Client: The target is Group-specific protein: MHKEYEIEEYTAIEEQIHYYCKCLLVSHPDQIIKYLEKRLEKYAETLQYAHLYPDTVILPLQQLVIEYSLDVARIRKYMNLKT

The starting nanobody, numbered sequentially, is: QGQLVESGGGLVQPGGSLRLSCADAGSISGYPTMGWYRQAPGKERELVARILLSGSIYYADFVKGRFTISRDNAKSTLYLQMNSLKPEDTAMYYCAKLRVSDSSPPFFYWGQGTRVTVSA

In silico complex, binder last:
């Protein structure tokens, strides 16, 4: 059956939430989402003007956009399962 | 303006190990990306390893499991454990971080570098 891999995904996102809470000094997943979405907005603004910045700035920002977007979706899914 | 201070470089024989450290005076939340770069004489700086605030880690292809990046958030220190060193790893190694804030343009900070020499 497939329940074991779903449990592993649930545990992994809980660990990621704990990690964010420690890094950002926050205590609730809603605070993580608020932070990540604010940063995504700023990164998208910077990437609109990518020609003004060297690759040392642009490449890690592109990576962050991908990672933060995925984490926001995963945290929202986790929060919905808890209701 | 934060200042990155690298240490731990030195002279080592092929197959040896070194652990580089990078002291960072700022908090992690203001710097969503940190990493290690290197520059051999006559070459351009190249990425060695990058760690994102998300915890994700990226290594250059040439690392092939020989190096490990890590961060101690409590000490605001970035590490690079380098094992199985080869003469081709000889370079200046730089710690770097990216600052992206609401109120200023993004800026990429570099340390002064620490020298790694791998020779037979």
């Amino acid at each position: 059956m497939h329940k074991e891999y779903e449990i592993e995904e649930y545990t992994a996102i809980e660990e990621q939430i704990h990690y964010y809470c420690k890094c950002l000094l926050v205590s609730h997943p809603d605070q993580i989402i608020k932070y990540l979405e604010k940063r995504l907005e700023k990164y998208a603004e910077t990437l609109q003007y990518a020609h003004l910045y060297p690759d040392t700035v642009i490449l890690p920002l592109q990576q962050l956009v991908i990672e933060y977007s995925l984490d926001v979706a995963r945290i929202r899914k986790y929060m919905n399962l808890k209701t | 303006q934060g200042q990155l201070v690298e240490s731990g470089g030195g002279l080592v024989q092929p197959g040896g190990s070194l652990r580089l450290s990078c002291a960072d005076a700022g908090s992690i939340s203001g710097y969503p990306t940190m990493g290690w770069y290197r520059q051999a004489p006559g070459k351009e700086r190249e990425l060695v390893a990058r760690i994102l605030l998300s915890g994700s880690i990226y290594y250059a292809d040439f690392v092939k499991g020989r190096f490990t990046i890590s961060r101690d958030n409590a000490k605001s220190t970035l590490y690079l454990q380098m094992n199985s060193l080869k003469p081709e790893d000889t370079a200046m190694y730089y710690c770097a971080k990216l600052r992206v804030s609401d109120s200023s343009p993004p800026f990429f900070y570099w340390g002064q570098g620490t020298r790694v020499t791998v020779s037979a």

Consultant: All structures and binding outcomes here are computational estimates, and none has been measured.

Client: Which binds more tightly, the starting nanobody or its mutant with L52→G, S56→Q and P106→A?

Consultant: The starting nanobody, by prediction, so it remains the working design. Its L52 rests against target L64 and E67, its S56 hydrogen-bonds to E67, and its P106 meets target T46, Y53 and V57. The mutant cannot be placed reliably; smaller side chains at 52 and 106 may sacrifice packing.

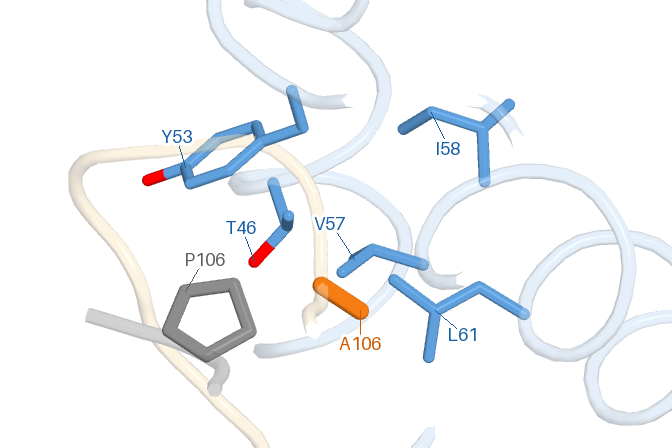
P106→A on the earlier pose near target T46, Y53 and V57, with the old side chain gray, the new orange and target residues blue. In every panel, a dashed line is a polar contact in that particular model; a bond that most other predictions lack is treated as absent in the text.

Client: What do T33→Y, L53→R and F108→G do to the interaction?

Consultant: They are predicted to loosen it. Beforehand, binder T33 touches target P60, binder L53 touches target C23 and Y35, and binder F108 covers target T56 and V57. No dependable pose emerges afterwards. Arginine may dislike that largely nonpolar patch, but the other substitutions could matter as much.

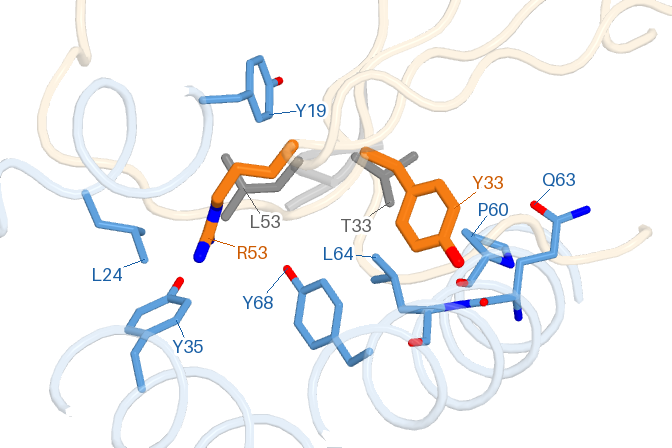
L53→R and T33→Y on the earlier pose, near target Y19, Y35 and P60.

Client: Would L53→S, S54→A and D102→S bind better or worse?

Consultant: Worse, according to the prediction. The new contacts are uncertain, but serine offers less nonpolar surface than binder L53 and cannot replace binder D102's salt bridges to target K38 and R39. Binder S54 bonds to target Q16 through backbone, which alanine could in principle preserve.

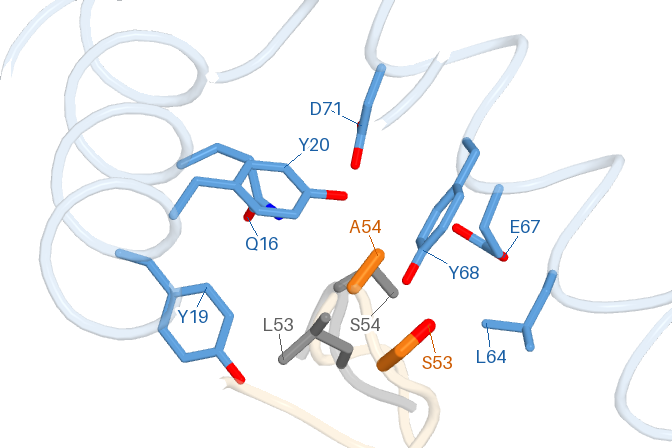
L53→S and S54→A on the earlier pose, near target Q16, Y19 and Y20.

Client: Give a verdict on F108→H: tighter, looser or the same?

Consultant: Much tighter, as computed, and it becomes the working design. Histidine in CDR3 lies against target T56 and V57 just as phenylalanine does, while binder V100 gains contact with target L61. A smaller, more polar ring may sit better beside threonine, though the contacts hardly explain so large a gain.

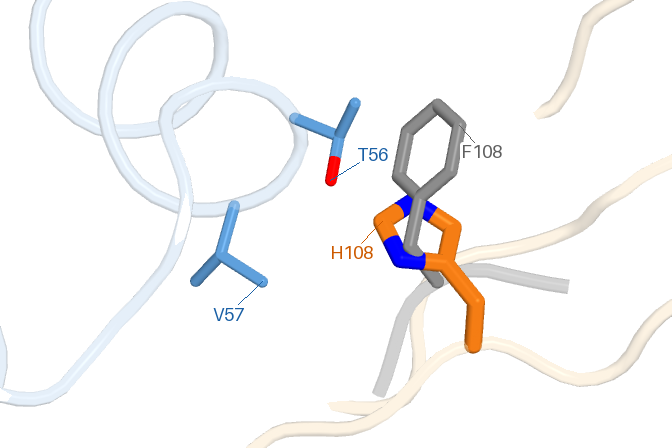
F108→H beside target T56 and V57.

Client: Are R50→L, L98→D and S101→Q expected to increase affinity?

Consultant: No, a large decrease is expected. In the working design, R50 touches target P60, S101 has a backbone hydrogen bond to target K42, and L98 nestles against target V57 and L61. The mutant's placement is unclear, but burying aspartate against those hydrophobic residues is a plausible cost.

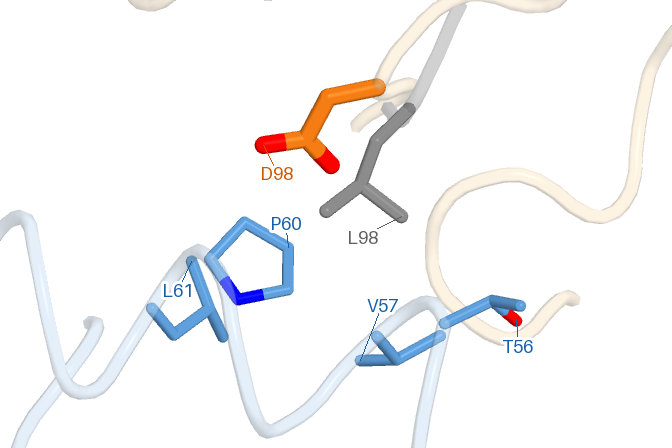
L98→D on the earlier pose, near target V57 and L61.

Client: Hypothetically, would G30→L make binding worse or better?

Consultant: Far worse, as modelled. Binder G30 in CDR1 only grazes target Y35, and leucine finds no lasting partner. Binder P32 loses contact with target Y43, and binder V100 with target L61, suggesting that replacing the flexible glycine shifts the loops in this design.

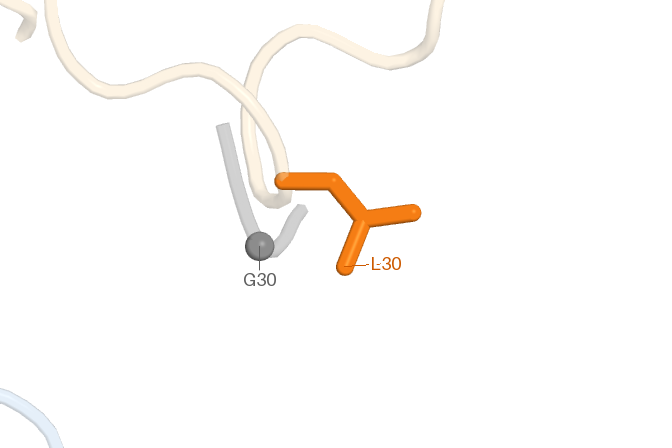
G30→L, with no target residue close enough to draw.

Client: Which binds more tightly, the working design or the mutant with P32→M, G55→E and V100→I?

Consultant: The working design, by a wide predicted margin. Its P32 and V100 both lean on target Y43 and L61, and its G55 has a backbone hydrogen bond to target Y19. Larger residues might crowd these spots, though there is no trustworthy mutant pose to confirm that.

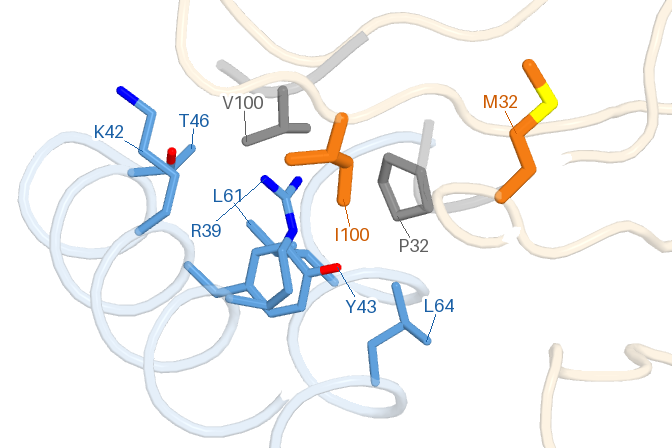
V100→I and P32→M near target K42, Y43 and L61.

Client: Say what G30→L, T33→D and L53→F do to the interaction.

Consultant: They tighten it in the prediction, and all three join H108 in the working design. Binder F53 in CDR2 keeps the backbone bond to target Y19 and the contacts with C23 and Y35, while also reaching target Y20 and L24. Binder D33 still meets target P60, binder L30 brushes target R39, and binder S29 gains packing and a backbone bond with target Y35. The aromatic ring may fill its patch better, but no mutant isolates it. Since G30→L alone fares badly, context seems to matter.

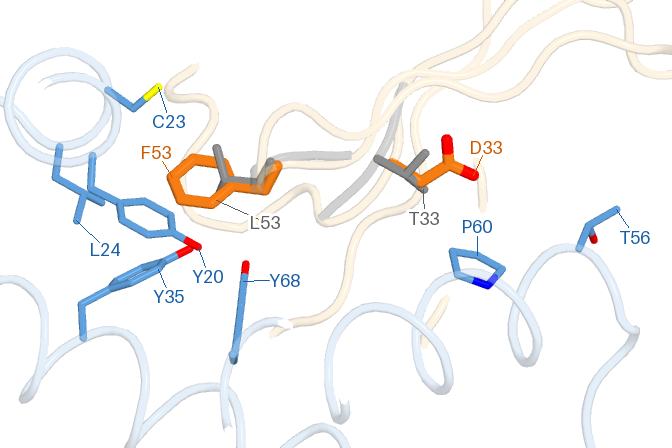
L53→F and T33→D near target Y20, C23, L24, Y35 and P60.

Client: Would P32→W, S56→K and P106→W bind better or worse than that?

Consultant: Much worse, by prediction, with no convincing pose. Tryptophans may be too bulky where binder P32 meets target Y43 and L61, and binder P106 meets target T46, Y53 and V57. Lysine could attract target E67, but may not reproduce serine's short-range hydrogen bond.

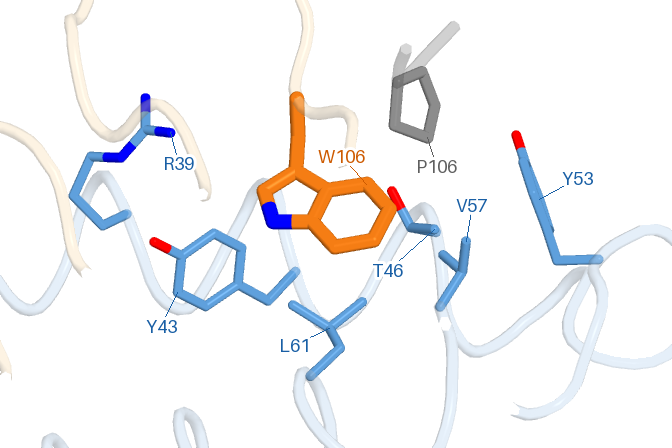
P106→W near target T46, Y53 and V57.

Client: What is the verdict on P32→S, F53→S and S101→D?

Consultant: Far looser predicted binding. The mutant's contacts are unresolved, but serines probably give up much of the nonpolar packing of binder P32 and F53. Binder S101 only skims target R39 and K42, and any attraction aspartate adds there appears insufficient.

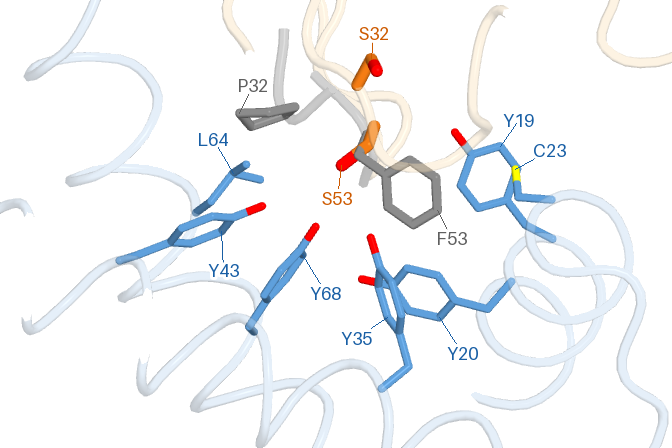
F53→S and P32→S on the earlier pose, near target Y20, Y35 and Y43.

Client: Is R50→F expected to raise affinity?

Consultant: No, a steep drop is expected, and the pose becomes uncertain. Binder R50 now makes only glancing contact with target T56, L59 and P60, so its contacts don't explain the loss. Arginine might support the surrounding loops, or the rigid ring might not fit.

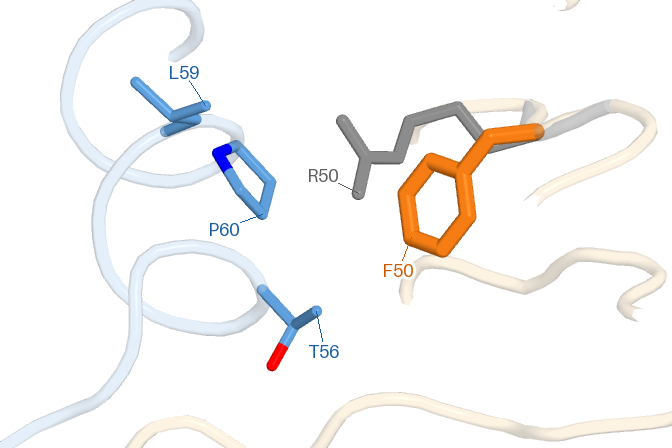
R50→F on the earlier pose, near target T56, L59 and P60.

Client: Would I28→M, S29→T and F53→N make this a worse binder or a better one?

Consultant: Much worse, as computed. Binder N53 touches and hydrogen-bonds to target Y19, but lacks the ring's packing against target Y20, C23, L24 and Y35. Binder M28 loses its hold on C23, and binder T29 meets C23 instead of Y35. The polar bond apparently cannot offset these losses.

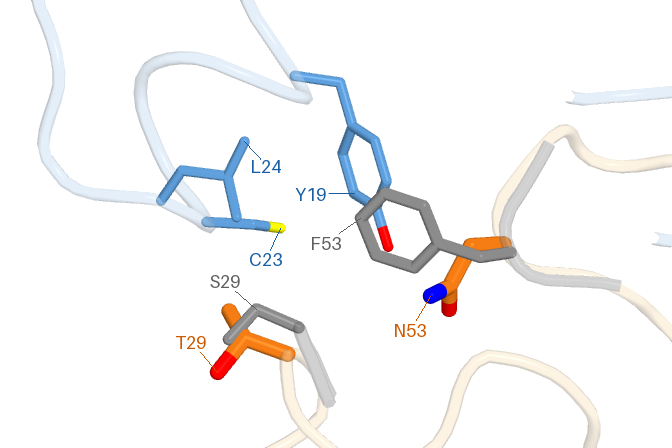
F53→N and S29→T near target Y19, C23 and L24, with the old binder laid onto the new pose.

Client: Compare L30→E, F53→V and H108→R with the working design: which binds more tightly?

Consultant: The working design is predicted to, by far, and the mutant has no settled pose. Binder L30 has little contact to lose. Valine is hydrophobic but probably too short to span binder F53's patch, and arginine may fit against target T56 less neatly than histidine.

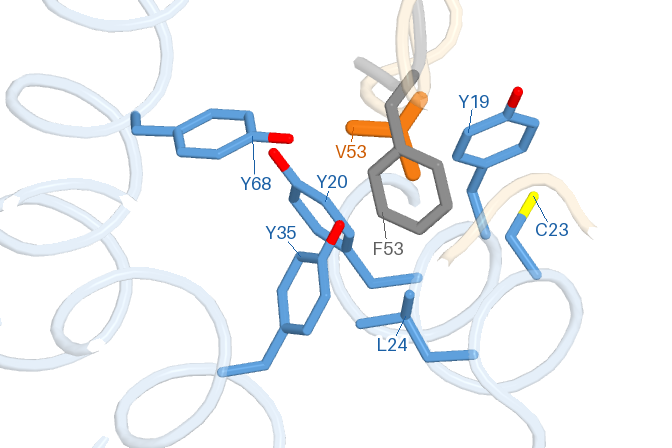
F53→V near target Y20, C23, L24 and Y35.

Client: How do L30→Q, D33→T and F53→Q affect the interaction?

Consultant: They loosen it greatly in the prediction, leaving the contacts undetermined. Binder T33 already sits against target P60 in earlier designs, so suspicion falls more on the glutamines, especially the polar amide replacing the ring at 53.

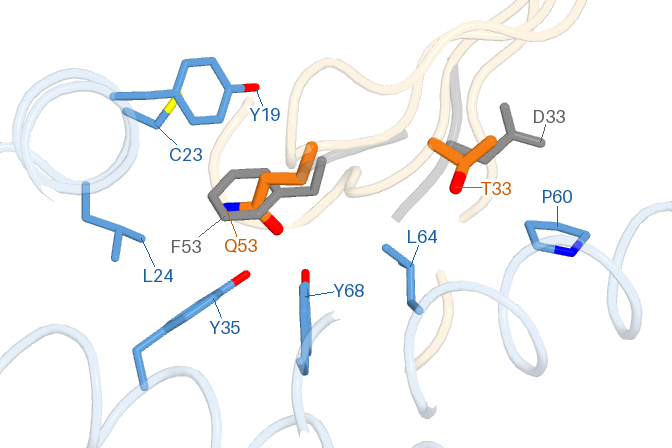
F53→Q and D33→T on the earlier pose, near target C23, Y35 and P60.

Client: Would G55→T, S101→W and H108→F bind better or worse?

Consultant: Far worse, as modelled, without a reliable placement. Phenylalanine undoes the favorable substitution beside target T56. Threonine may also strain the backbone that bonds to target Y19, while tryptophan adds bulk near target R39 and K42.

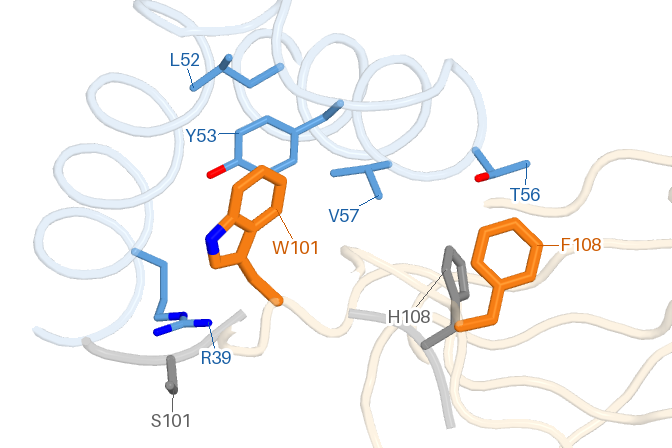
S101→W and H108→F on the earlier pose, near target R39, T56 and V57.

Client: Tighter, looser or the same with P32→S, D33→F and S54→A?

Consultant: Much looser, by prediction. Binder S54 now hydrogen-bonds to target E67, and alanine has no hydroxyl to offer. Serine may weaken binder position 32's packing, and phenylalanine may crowd target P60, but the mutant's pose is too uncertain to tell.

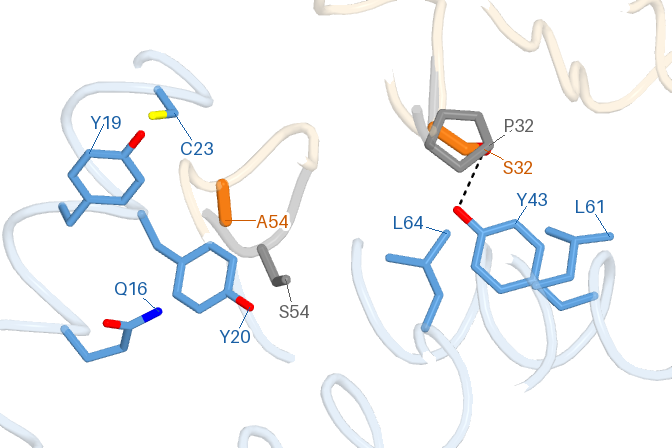
S54→A and P32→S near target Q16, Y43 and L61.

Client: Should R99→N increase affinity?

Consultant: No, little change is expected, so the working design keeps R99. Neither residue holds a steady contact with the target. Binder L98 gains contact with target L61 while binder I28 and S29 let go of target C23 and Y35, shifts that may roughly cancel.

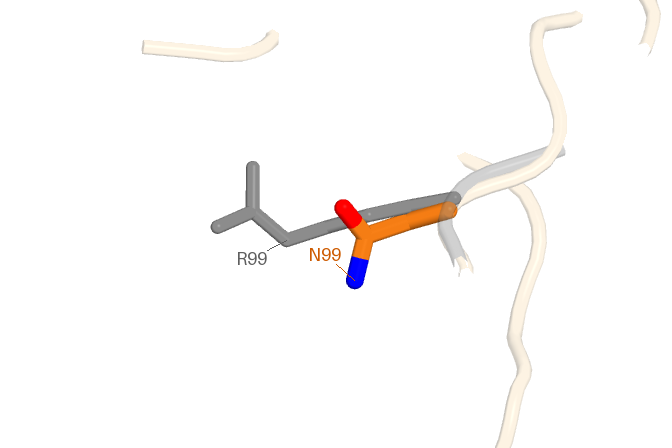
R99→N, with no target residue near enough to show.

Client: Hypothetically, would L30→V, D33→L and F53→V worsen or improve binding?

Consultant: They are predicted to worsen it sharply, and no clear pose results. Valine again probably leaves binder F53's patch underfilled, although the substitutions near target R39 and P60 could contribute.

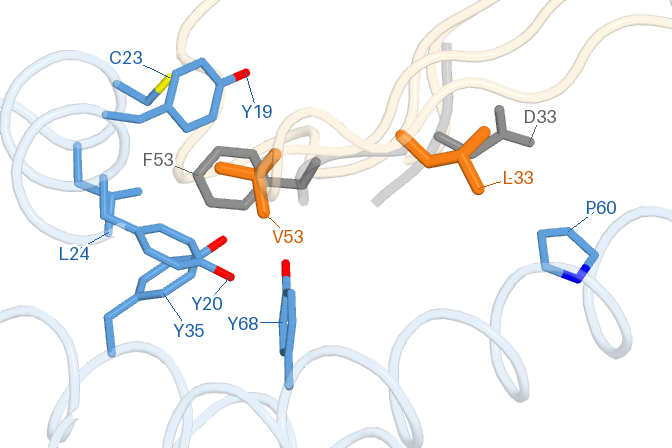
F53→V and D33→L near target Y20, C23, Y35 and P60.

Client: Which design comes out best overall?

Consultant: The one carrying G30→L, T33→D, L53→F and F108→H, with a confidently modelled interface and far better predicted binding than the start: QGQLVESGGGLVQPGGSLRLSCADAGSISLYPDMGWYRQAPGKERELVARILFSGSIYYADFVKGRFTISRDNAKSTLYLQMNSLKPEDTAMYYCAKLRVSDSSPPFHYWGQGTRVTVSA

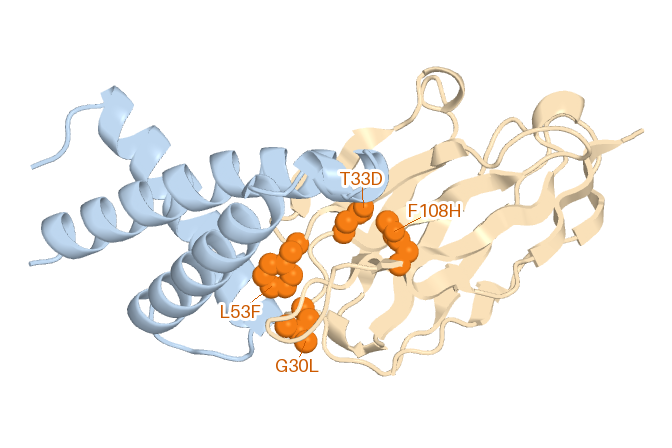
The final complex, with the target pale blue, the binder pale orange and side chains that differ from the start as orange spheres.

Client: So what does this target want from a binder?

Consultant: The predictions favor snug nonpolar packing on its helices: an aromatic ring at binder 53 against target Y20, C23, L24 and Y35, and compact hydrophobic residues at binder 32, 98, 100 and 106 across target Y43, V57 and L61. Histidine at binder 108, beside target T56, is the only gain traced to a single substitution.

They also favor keeping the polar links: binder S54 and S56 to target E67, binder G55's backbone to target Y19, and binder D102 to target K38. Binder R50 is worth retaining despite its slight contact, whereas position 99 tolerates asparagine. They disfavor small or polar residues at binder 53, charge at 98 and bulk in place of the prolines, though those warnings rest on combined substitutions.